# Point mutations in a nanobody modelled against ribosomal protein bS16

The target was the small ribosomal subunit protein bS16 from Campylobacter fetus subsp. fetus.

Target sequence: MATVVRLTRMGRNKRPFYRIVVTDSRKRRDSGWIESIGYYNPMVEPEVVKVDADRLAYWKSVGAKLSDRVARITK

Starting nanobody (VHH), numbered sequentially along the chain: QLQLVESGGGLVQAGGSMRLSCAASGTIIDYWMGWHRQAPGKQRELVAKILATYTDYDDSVKGRFTISRDNTKNTVYLQMNSLKVEDTAVYYCAASSFHRAEFEYWGQGTQVTVSS

Predicted complex (target, then binder):
Amino acid sequence: MATVVRLTRMGRNKRPFYRIVVTDSRKRRDSGWIESIGYYNPMVEPEVVKVDADRLAYWKSVGAKLSDRVARITK
Amino acid sequence: QLQLVESGGGLVQAGGSMRLSCAASGTIIDYWMGWHRQAPGKQRELVAKILATYTDYDDSVKGRFTISRDNTKNTVYLQMNSLKVEDTAVYYCAASSFHRAEFEYWGQGTQVTVSS
């Protein structure tokens, strides 16, 4: 399973606000995500990160890979 | 099951101000909250939305309208300043968990009428 946890942009006009999502890298990128497990706002200080810890732990336990950005913000 | 009740609508002169409130039946922490409006013969359109500290506005209201929230009262507000006749519409409060792609809970709406 080529499952990844990554950010997808939300909002209008390319505003930097993100969902943290689990997606299957083998699927078409426009087919959506498997699960939305959090959000990330880099536009405020301190940055806001919300992640469903139980769901993140589950996906990591089944071999999902975190993108570099997701790995950084969920430490 | 989240229930939403809007209040604060009515008749206002152009250039005036009005504040809408939306009381939720439960916690709105980690919920997208939003205000939509529908003018007669038009499609419902997003006016503003808020999640945690993030806010976003339709270009037609930016600088005039402010969305805010009070998590202790489970209430969302829309402060509308410098009102124009074209702001006349039924305004709806909407909510969804951050896990959802679309707003899933809706209020019944409150009428805002801006007279010239």

All structures and binding outcomes described here were predicted by computation, and none was measured.

(1) Applied to the starting nanobody, which served as the first template, Lys49→Thr was predicted to be binding-neutral. Lys49, in CDR2, had only grazed target Gly11, and threonine made no steady contact with the target. Nearby, binder Leu51 and Tyr54 came to rest against target Met10 and Gly11, respectively, and binder Thr55 gained a backbone hydrogen bond to target Arg15, while binder Trp32 lost its packing against target Phe17. These shifts brought no net advantage, and the template was kept.

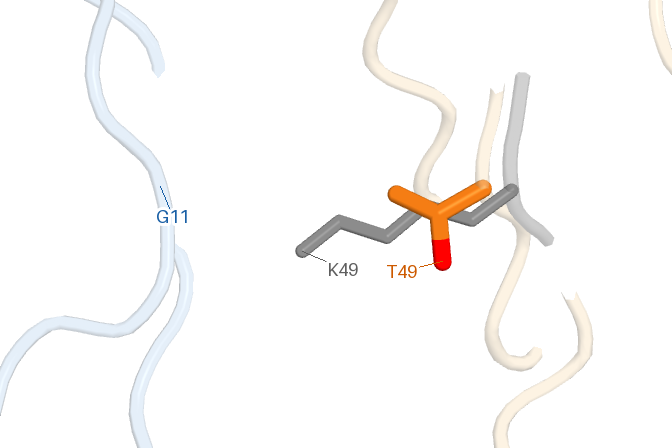
Lys49→Thr beside target Gly11, with the old side chain in gray, the new one in orange and the target in blue. Each close-up shows one of several predicted models, with close polar atoms joined by dashes; a bond that most other predictions lack is treated as absent in the text.

(2) The predicted effect of Leu51→Phe was to reduce binding. In the template, this CDR2 leucine lay against two aromatic target residues, Phe17 and Tyr39. The variant could not be placed reliably on the target, so its contacts were unknown. A larger, rigid ring may have fitted poorly in a space that suited leucine, even though both side chains are hydrophobic. Leucine was retained.

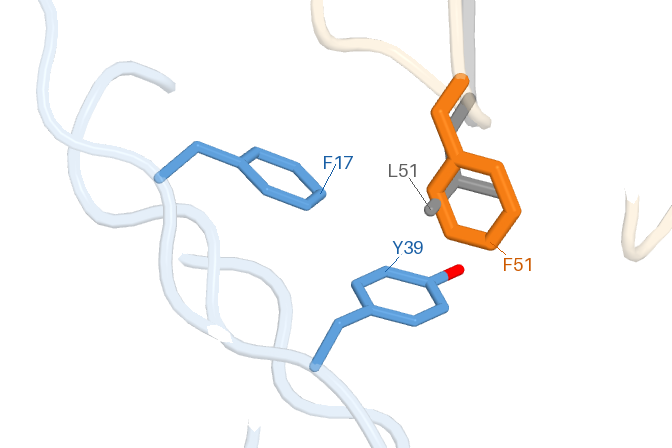
Leu51→Phe with target Phe17 and Tyr39.

(3) For Phe98→Leu, the computed binding outlook was strongly negative. Phe98, in CDR3, had rested against target Gly38, Tyr39 and Lys50 while its backbone hydrogen-bonded to target Arg19. With leucine, no dependable bound arrangement emerged. Because glycine leaves the target backbone exposed, a flat ring can lie closely over it, and a smaller, branched side chain probably could not cover the same surface. The mutation was discarded.

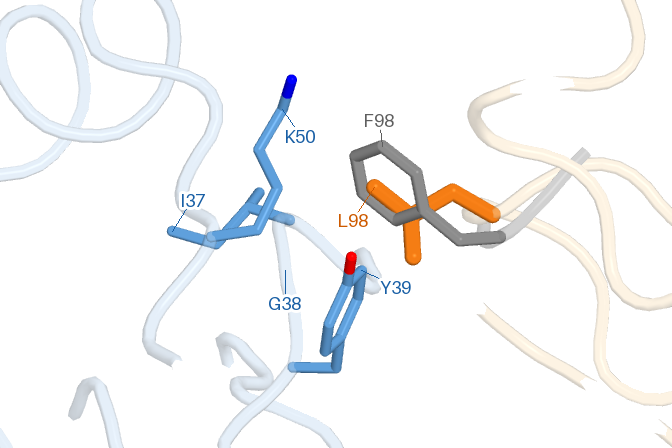
Phe98→Leu with target Ile37, Gly38, Tyr39 and Lys50.

(4) Ala101→Glu yielded a binder expected to grip the target about as firmly as the template did. Both side chains at this CDR3 position leaned on target Trp33. Elsewhere, binder Thr53 gained packing against target Val44, and binder Tyr54 met target Met10 and hydrogen-bonded to its backbone, whereas binder Trp32 lost its packing against target Phe17. The added carboxylate found no charged partner, which may explain the lack of benefit, and it was not carried forward.

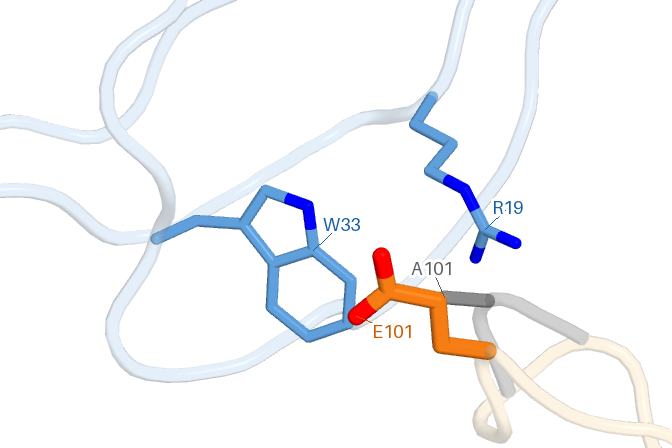
Ala101→Glu near target Arg19 and Trp33.

(5) The Thr53→Val substitution was neutral with respect to modelled affinity. This CDR2 threonine had brushed target Asn41, Val44 and Val48, and valine remained in marginal contact with the first two. Binder Thr55 gained hydrogen bonds to target Arg15, and binder Asp59 a salt bridge to target Arg12, without altering the outcome. Valine has nearly the shape of threonine but lacks its hydroxyl, which therefore appeared to contribute little. The template was unchanged.

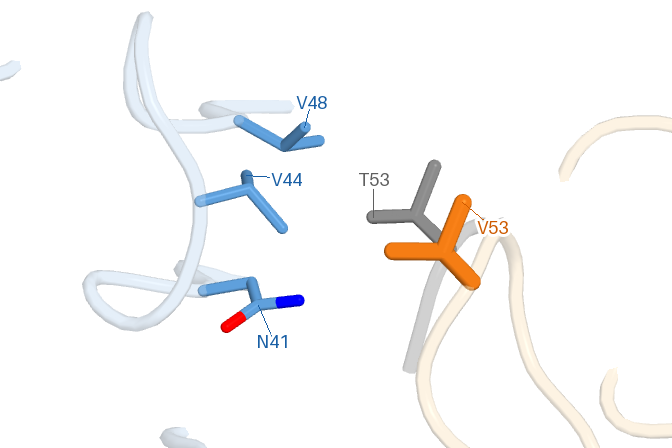
Thr53→Val with target Asn41, Val44 and Val48.

(6) In comparison to the template, the binder carrying His99→Thr showed no appreciable change in predicted affinity. His99, in CDR3, had made only glancing contact with target Arg19, Trp33, Ser36, Ile37 and Asp52. Threonine settled against target Ser36, and binder Tyr54 gained a hydrogen bond to the backbone of target Gly11. The histidine ring apparently supplied little that a small polar residue could not replace. The variant was not adopted.

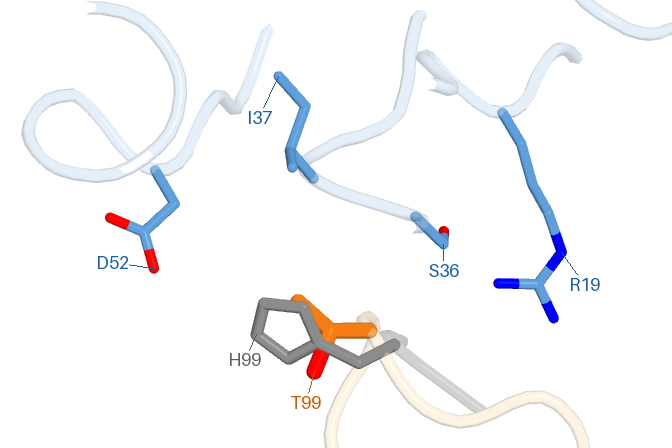
His99→Thr among target Arg19, Ser36, Ile37 and Asp52.

(7) Applied to the template, Ser96→Ile was predicted to disfavor binding severely. Ser96, in CDR3, had no persistent contact with the target, and the variant gave no trustworthy model of the complex, so the contacts did not explain the loss. One possibility was that a bulky, branched side chain disturbed the loop that presents binder Phe98. Serine was kept.

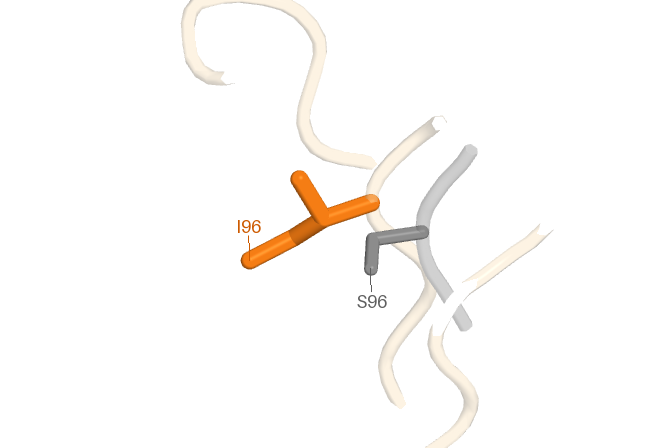
Ser96→Ile, with no target residue near enough to be drawn.

(8) What Asp30→His did, in the prediction, was to reduce binding. Asp30, in CDR1, had hydrogen-bonded to target Tyr39 and had both packed against target Lys50 and formed a salt bridge with it. The position of the variant on the target was uncertain. Histidine is larger and mostly uncharged at neutral pH, so loss of the charge pairing was a plausible cause. Aspartate stayed in the template.

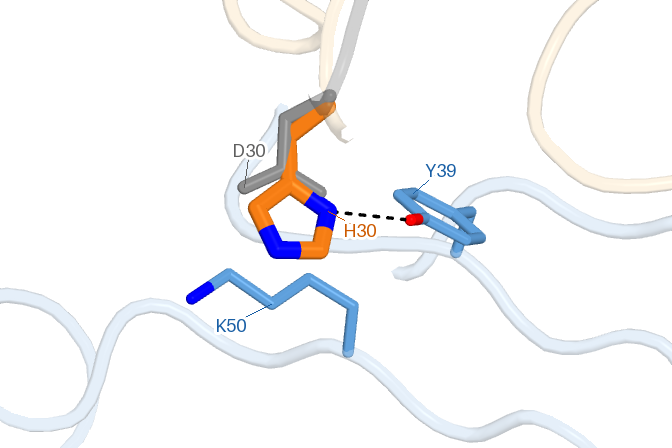
Asp30→His with target Tyr39 and Lys50.

(9) For His99→Arg, the computed binding outlook was slightly positive. In place of the loose contacts of histidine, arginine lay against Asp52, on a strand of the target, and formed a salt bridge with it. Its length and positive charge probably allowed it to engage a carboxylate that neither histidine nor threonine had paired with. This variant became the template.

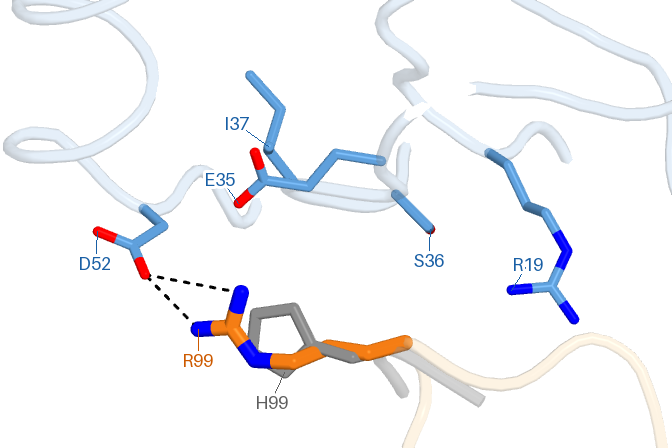
His99→Arg with target Arg19, Glu35, Ser36, Ile37 and Asp52.

(10) Thr53→Gly yielded a binder predicted to grip the target far more firmly than the template did. Glycine itself only skimmed target Asn41 and Val44, much as threonine had, and the faint contact with Val48 disappeared. The gains lay elsewhere, in new backbone hydrogen bonds from binder Ala52 to target Asn41 and from binder Phe98 to target Ser36. Threonine and the equally performing valine both branch close to the main chain and restrict it, so glycine may have freed CDR2 to bend and seat more closely. The mutation was carried forward together with Arg99.

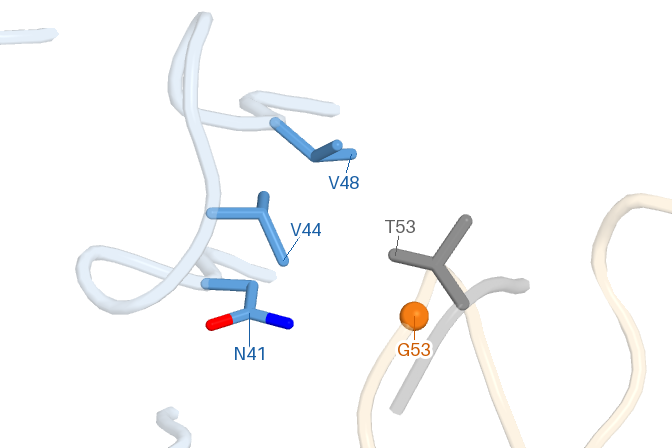
Thr53→Gly beside target Asn41, Val44 and Val48.

(11) The Ala101→Arg substitution slightly enhanced modelled affinity. In this template, alanine made only faint contact with target Arg19 and Trp33, whereas arginine lay against Trp33 and hydrogen-bonded to its backbone. A long side chain with a hydrogen-bond donor at its tip can do both at once, which may account for the small gain. Binder Lys62, in the framework, also came close to the similarly charged target Arg12, a potentially repulsive pairing. Arg101 joined Gly53 and Arg99 in the template.

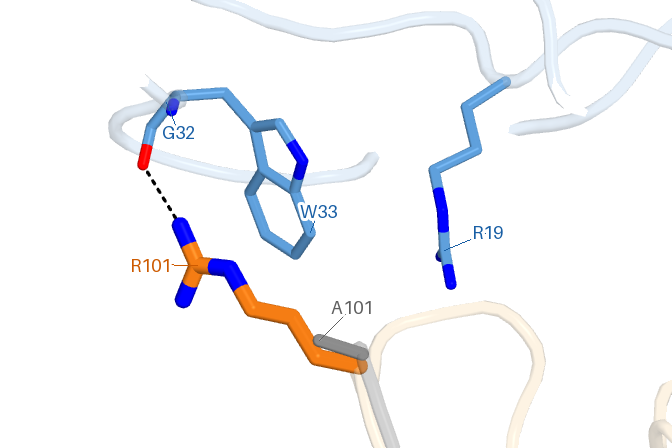
Ala101→Arg with target Arg19, Gly32 and Trp33.

(12) In comparison to the template, the binder carrying Arg99→Gly showed a loss of predicted affinity. The salt bridge to target Asp52 vanished, leaving only slight contact with target Arg19, Trp33 and Ser36. Binder Phe98 also lost its backbone hydrogen bond to target Ser36, and binder Asp59 its salt bridge to target Arg12. The result supported a role for the charge pair at position 99, although glycine may additionally have loosened CDR3. Arginine was retained.

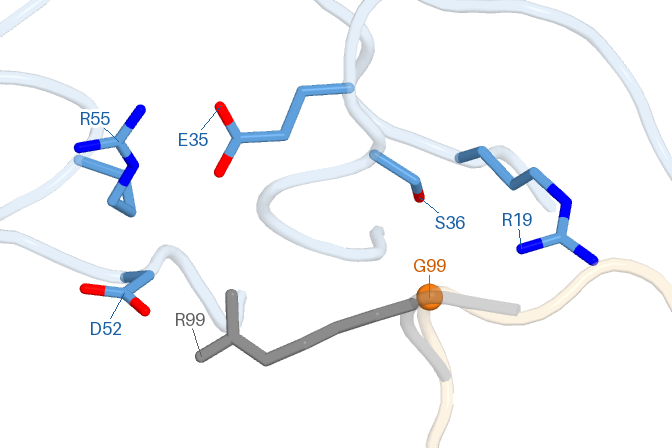
Arg99→Gly with target Arg19, Glu35, Ser36, Asp52 and Arg55.

(13) Applied to the template, Tyr54→Trp was computed to be binding-neutral. This CDR2 tyrosine had nestled against target Gly11, Arg15 and Phe17 and hydrogen-bonded to the backbone of target Arg12. Tryptophan preserved that packing, extended it to target Asn41 and bonded to the backbone of Arg15 instead. Binder Asp56 and Asp59 lost their salt bridges to target Arg12, while binder Lys62 no longer lay close to it. The site evidently accommodated a larger ring, with gains and losses perhaps cancelling, and tyrosine was kept.

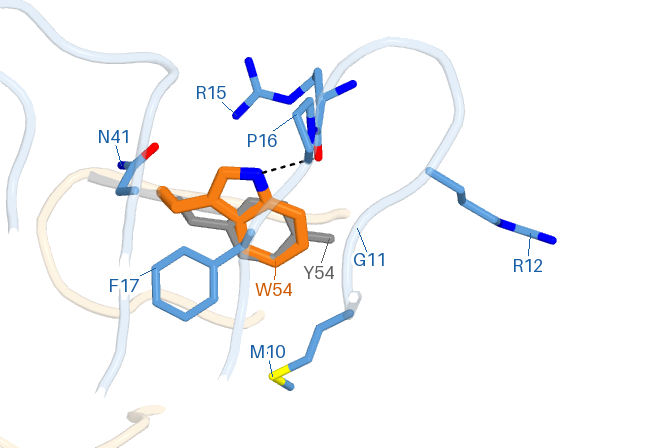
Tyr54→Trp among target residues including Gly11, Arg12, Arg15, Phe17 and Asn41.

(14) The predicted effect of Tyr54→Val was to reduce binding sharply. Valine touched target Phe17 and Asn41 but gave up the packing against Gly11 and Arg15 and the hydrogen bond to the Arg12 backbone. The change also spread, as packing was lost between binder Asp30 and target Lys50 and between binder Ala52 and target Tyr39. Binder Asp56 exchanged its salt bridge with target Arg12 for a hydrogen bond to target Asn13, and new contacts between binder Leu46 and Arg12 did not compensate. A short, branched side chain seemed unable to span this target loop as a ring did, and the variant was discarded.

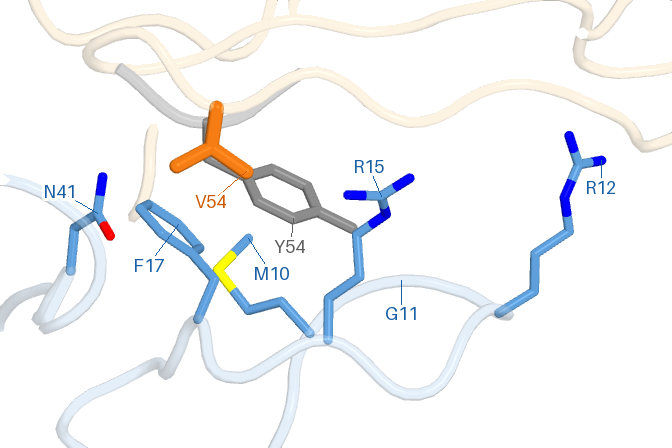
Tyr54→Val with target Met10, Gly11, Arg12, Arg15, Phe17 and Asn41.

(15) For Ala52→Glu, the computed binding outlook was negative. Like alanine, glutamate at this CDR2 position sat against target Tyr39 and Val48 and made a backbone hydrogen bond to target Asn41, so the local contacts did not account for the decline. Farther away, binder Phe98 lost its backbone bond to target Ser36, and binder Asp59 and Lys62 disengaged from target Arg12. Placing a charge against a largely nonpolar patch may have carried a desolvation cost, or the extra bulk may have shifted the binder. Alanine was retained.

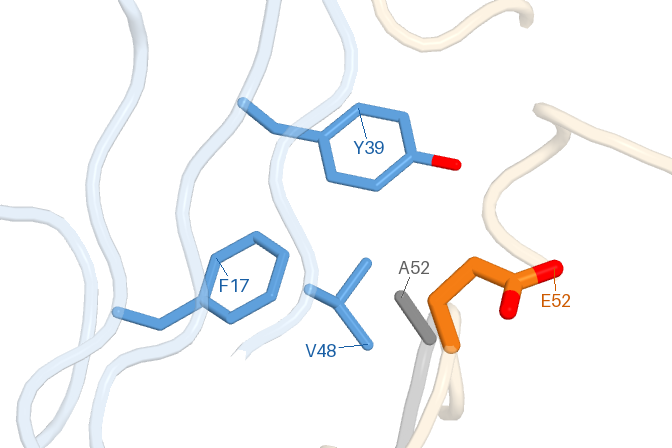
Ala52→Glu with target Phe17, Tyr39 and Val48.

(16) Tyr54→Phe yielded a binder expected to hold the target about as firmly as the template did. Phenylalanine stayed against target Arg15 and Phe17 but lost the contact with Gly11 and the hydrogen bond to the Arg12 backbone. Binder Asp56 bonded to that backbone instead, binder Asp58 replaced Asp59 as a salt-bridge partner of Arg12, and binder Lys62 was no longer near it. Together with the tryptophan and valine variants, this suggested that the aromatic ring mattered and the hydroxyl was dispensable. The template was unchanged.

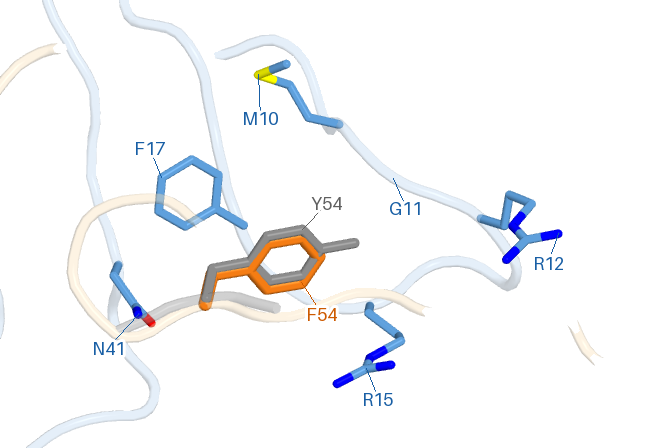
Tyr54→Phe with target Met10, Gly11, Arg12, Arg15, Phe17 and Asn41.

(17) The Arg101→Glu substitution was essentially neutral with respect to modelled affinity. Glutamate still lay against target Trp33 but made no hydrogen bond to its backbone. Binder Ala52 gained contact with target Phe17, and binder Arg99 bonded to the backbone of target Ser36 as binder Phe98 lost its bond to that residue. Tolerance of a charge reversal implied that charge mattered little here. Since glutamate had also matched alanine in an earlier template, any preference at this position was probably weak. Arginine remained.

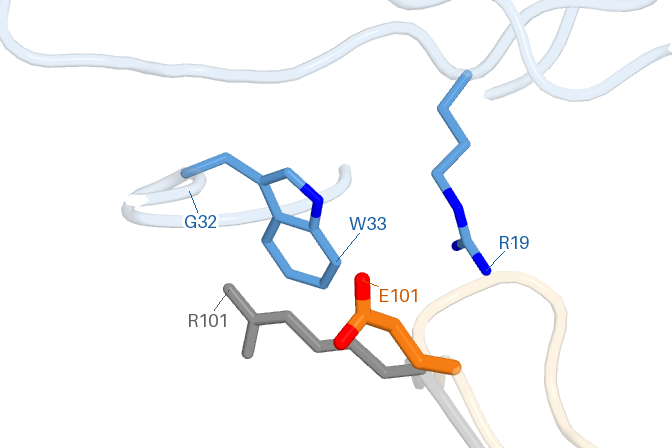
Arg101→Glu near target Arg19, Gly32 and Trp33.

(18) In comparison to the template, the binder carrying Phe98→Trp showed a loss of predicted affinity. Tryptophan preserved the backbone hydrogen bond to target Arg19 and the packing against target Ile37, Gly38 and Tyr39, but lost the contact with Lys50 and the backbone bond to Ser36. With leucine also disfavored, the site appeared to select for the size and shape of a phenyl ring, and the mutation was not adopted.

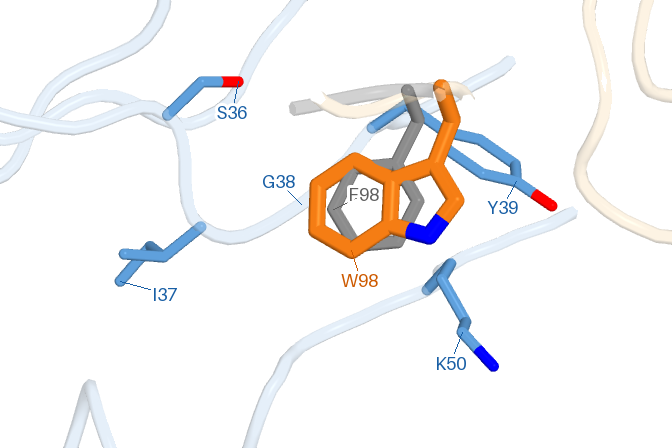
Phe98→Trp with target Ser36, Ile37, Gly38, Tyr39 and Lys50.

The best design overall carried Thr53→Gly + His99→Arg + Ala101→Arg. It was predicted to bind far better than the starting nanobody, although its interface was modelled with only moderate confidence.

Final sequence: QLQLVESGGGLVQAGGSMRLSCAASGTIIDYWMGWHRQAPGKQRELVAKILAGYTDYDDSVKGRFTISRDNTKNTVYLQMNSLKVEDTAVYYCAASSFRRREFEYWGQGTQVTVSS

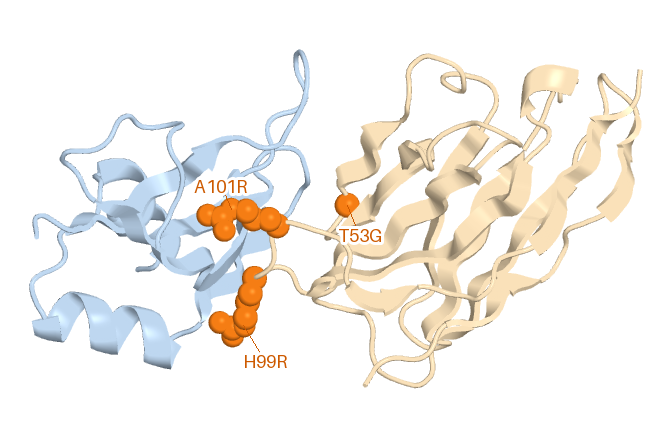
The final complex, with the target in pale blue, the binder in pale orange and the side chains that differ from the start as orange spheres.

Taken together, the predictions favored a binder that covered the target strand around Gly38 and Tyr39 with closely fitting side chains. On the binder, this meant phenylalanine at position 98, leucine at 51 and a small, uncharged alanine at 52, with aspartate at 30 to pair with target Lys50. The target loop from Gly11 to Phe17 called for an aromatic residue at binder position 54, where tyrosine, phenylalanine and tryptophan served about equally. Glycine at binder position 53 gave the largest predicted gain, apparently by allowing backbone hydrogen bonds to form elsewhere. Smaller gains came from arginine at 99, opposite target Asp52, and at the more permissive position 101, against target Trp33. Binder aspartates often paired with target Arg12, but no single one of those salt bridges appeared essential.

The predictions argued against leucine or tryptophan at binder position 98, a phenyl ring at 51, glutamate at 52, a short aliphatic residue at 54 and removal of the charges at 30 and 99. They also disfavored replacing the small Ser96 with isoleucine, which, like the result at position 53, indicated that residues with little or no direct contact could weigh heavily on modelled binding.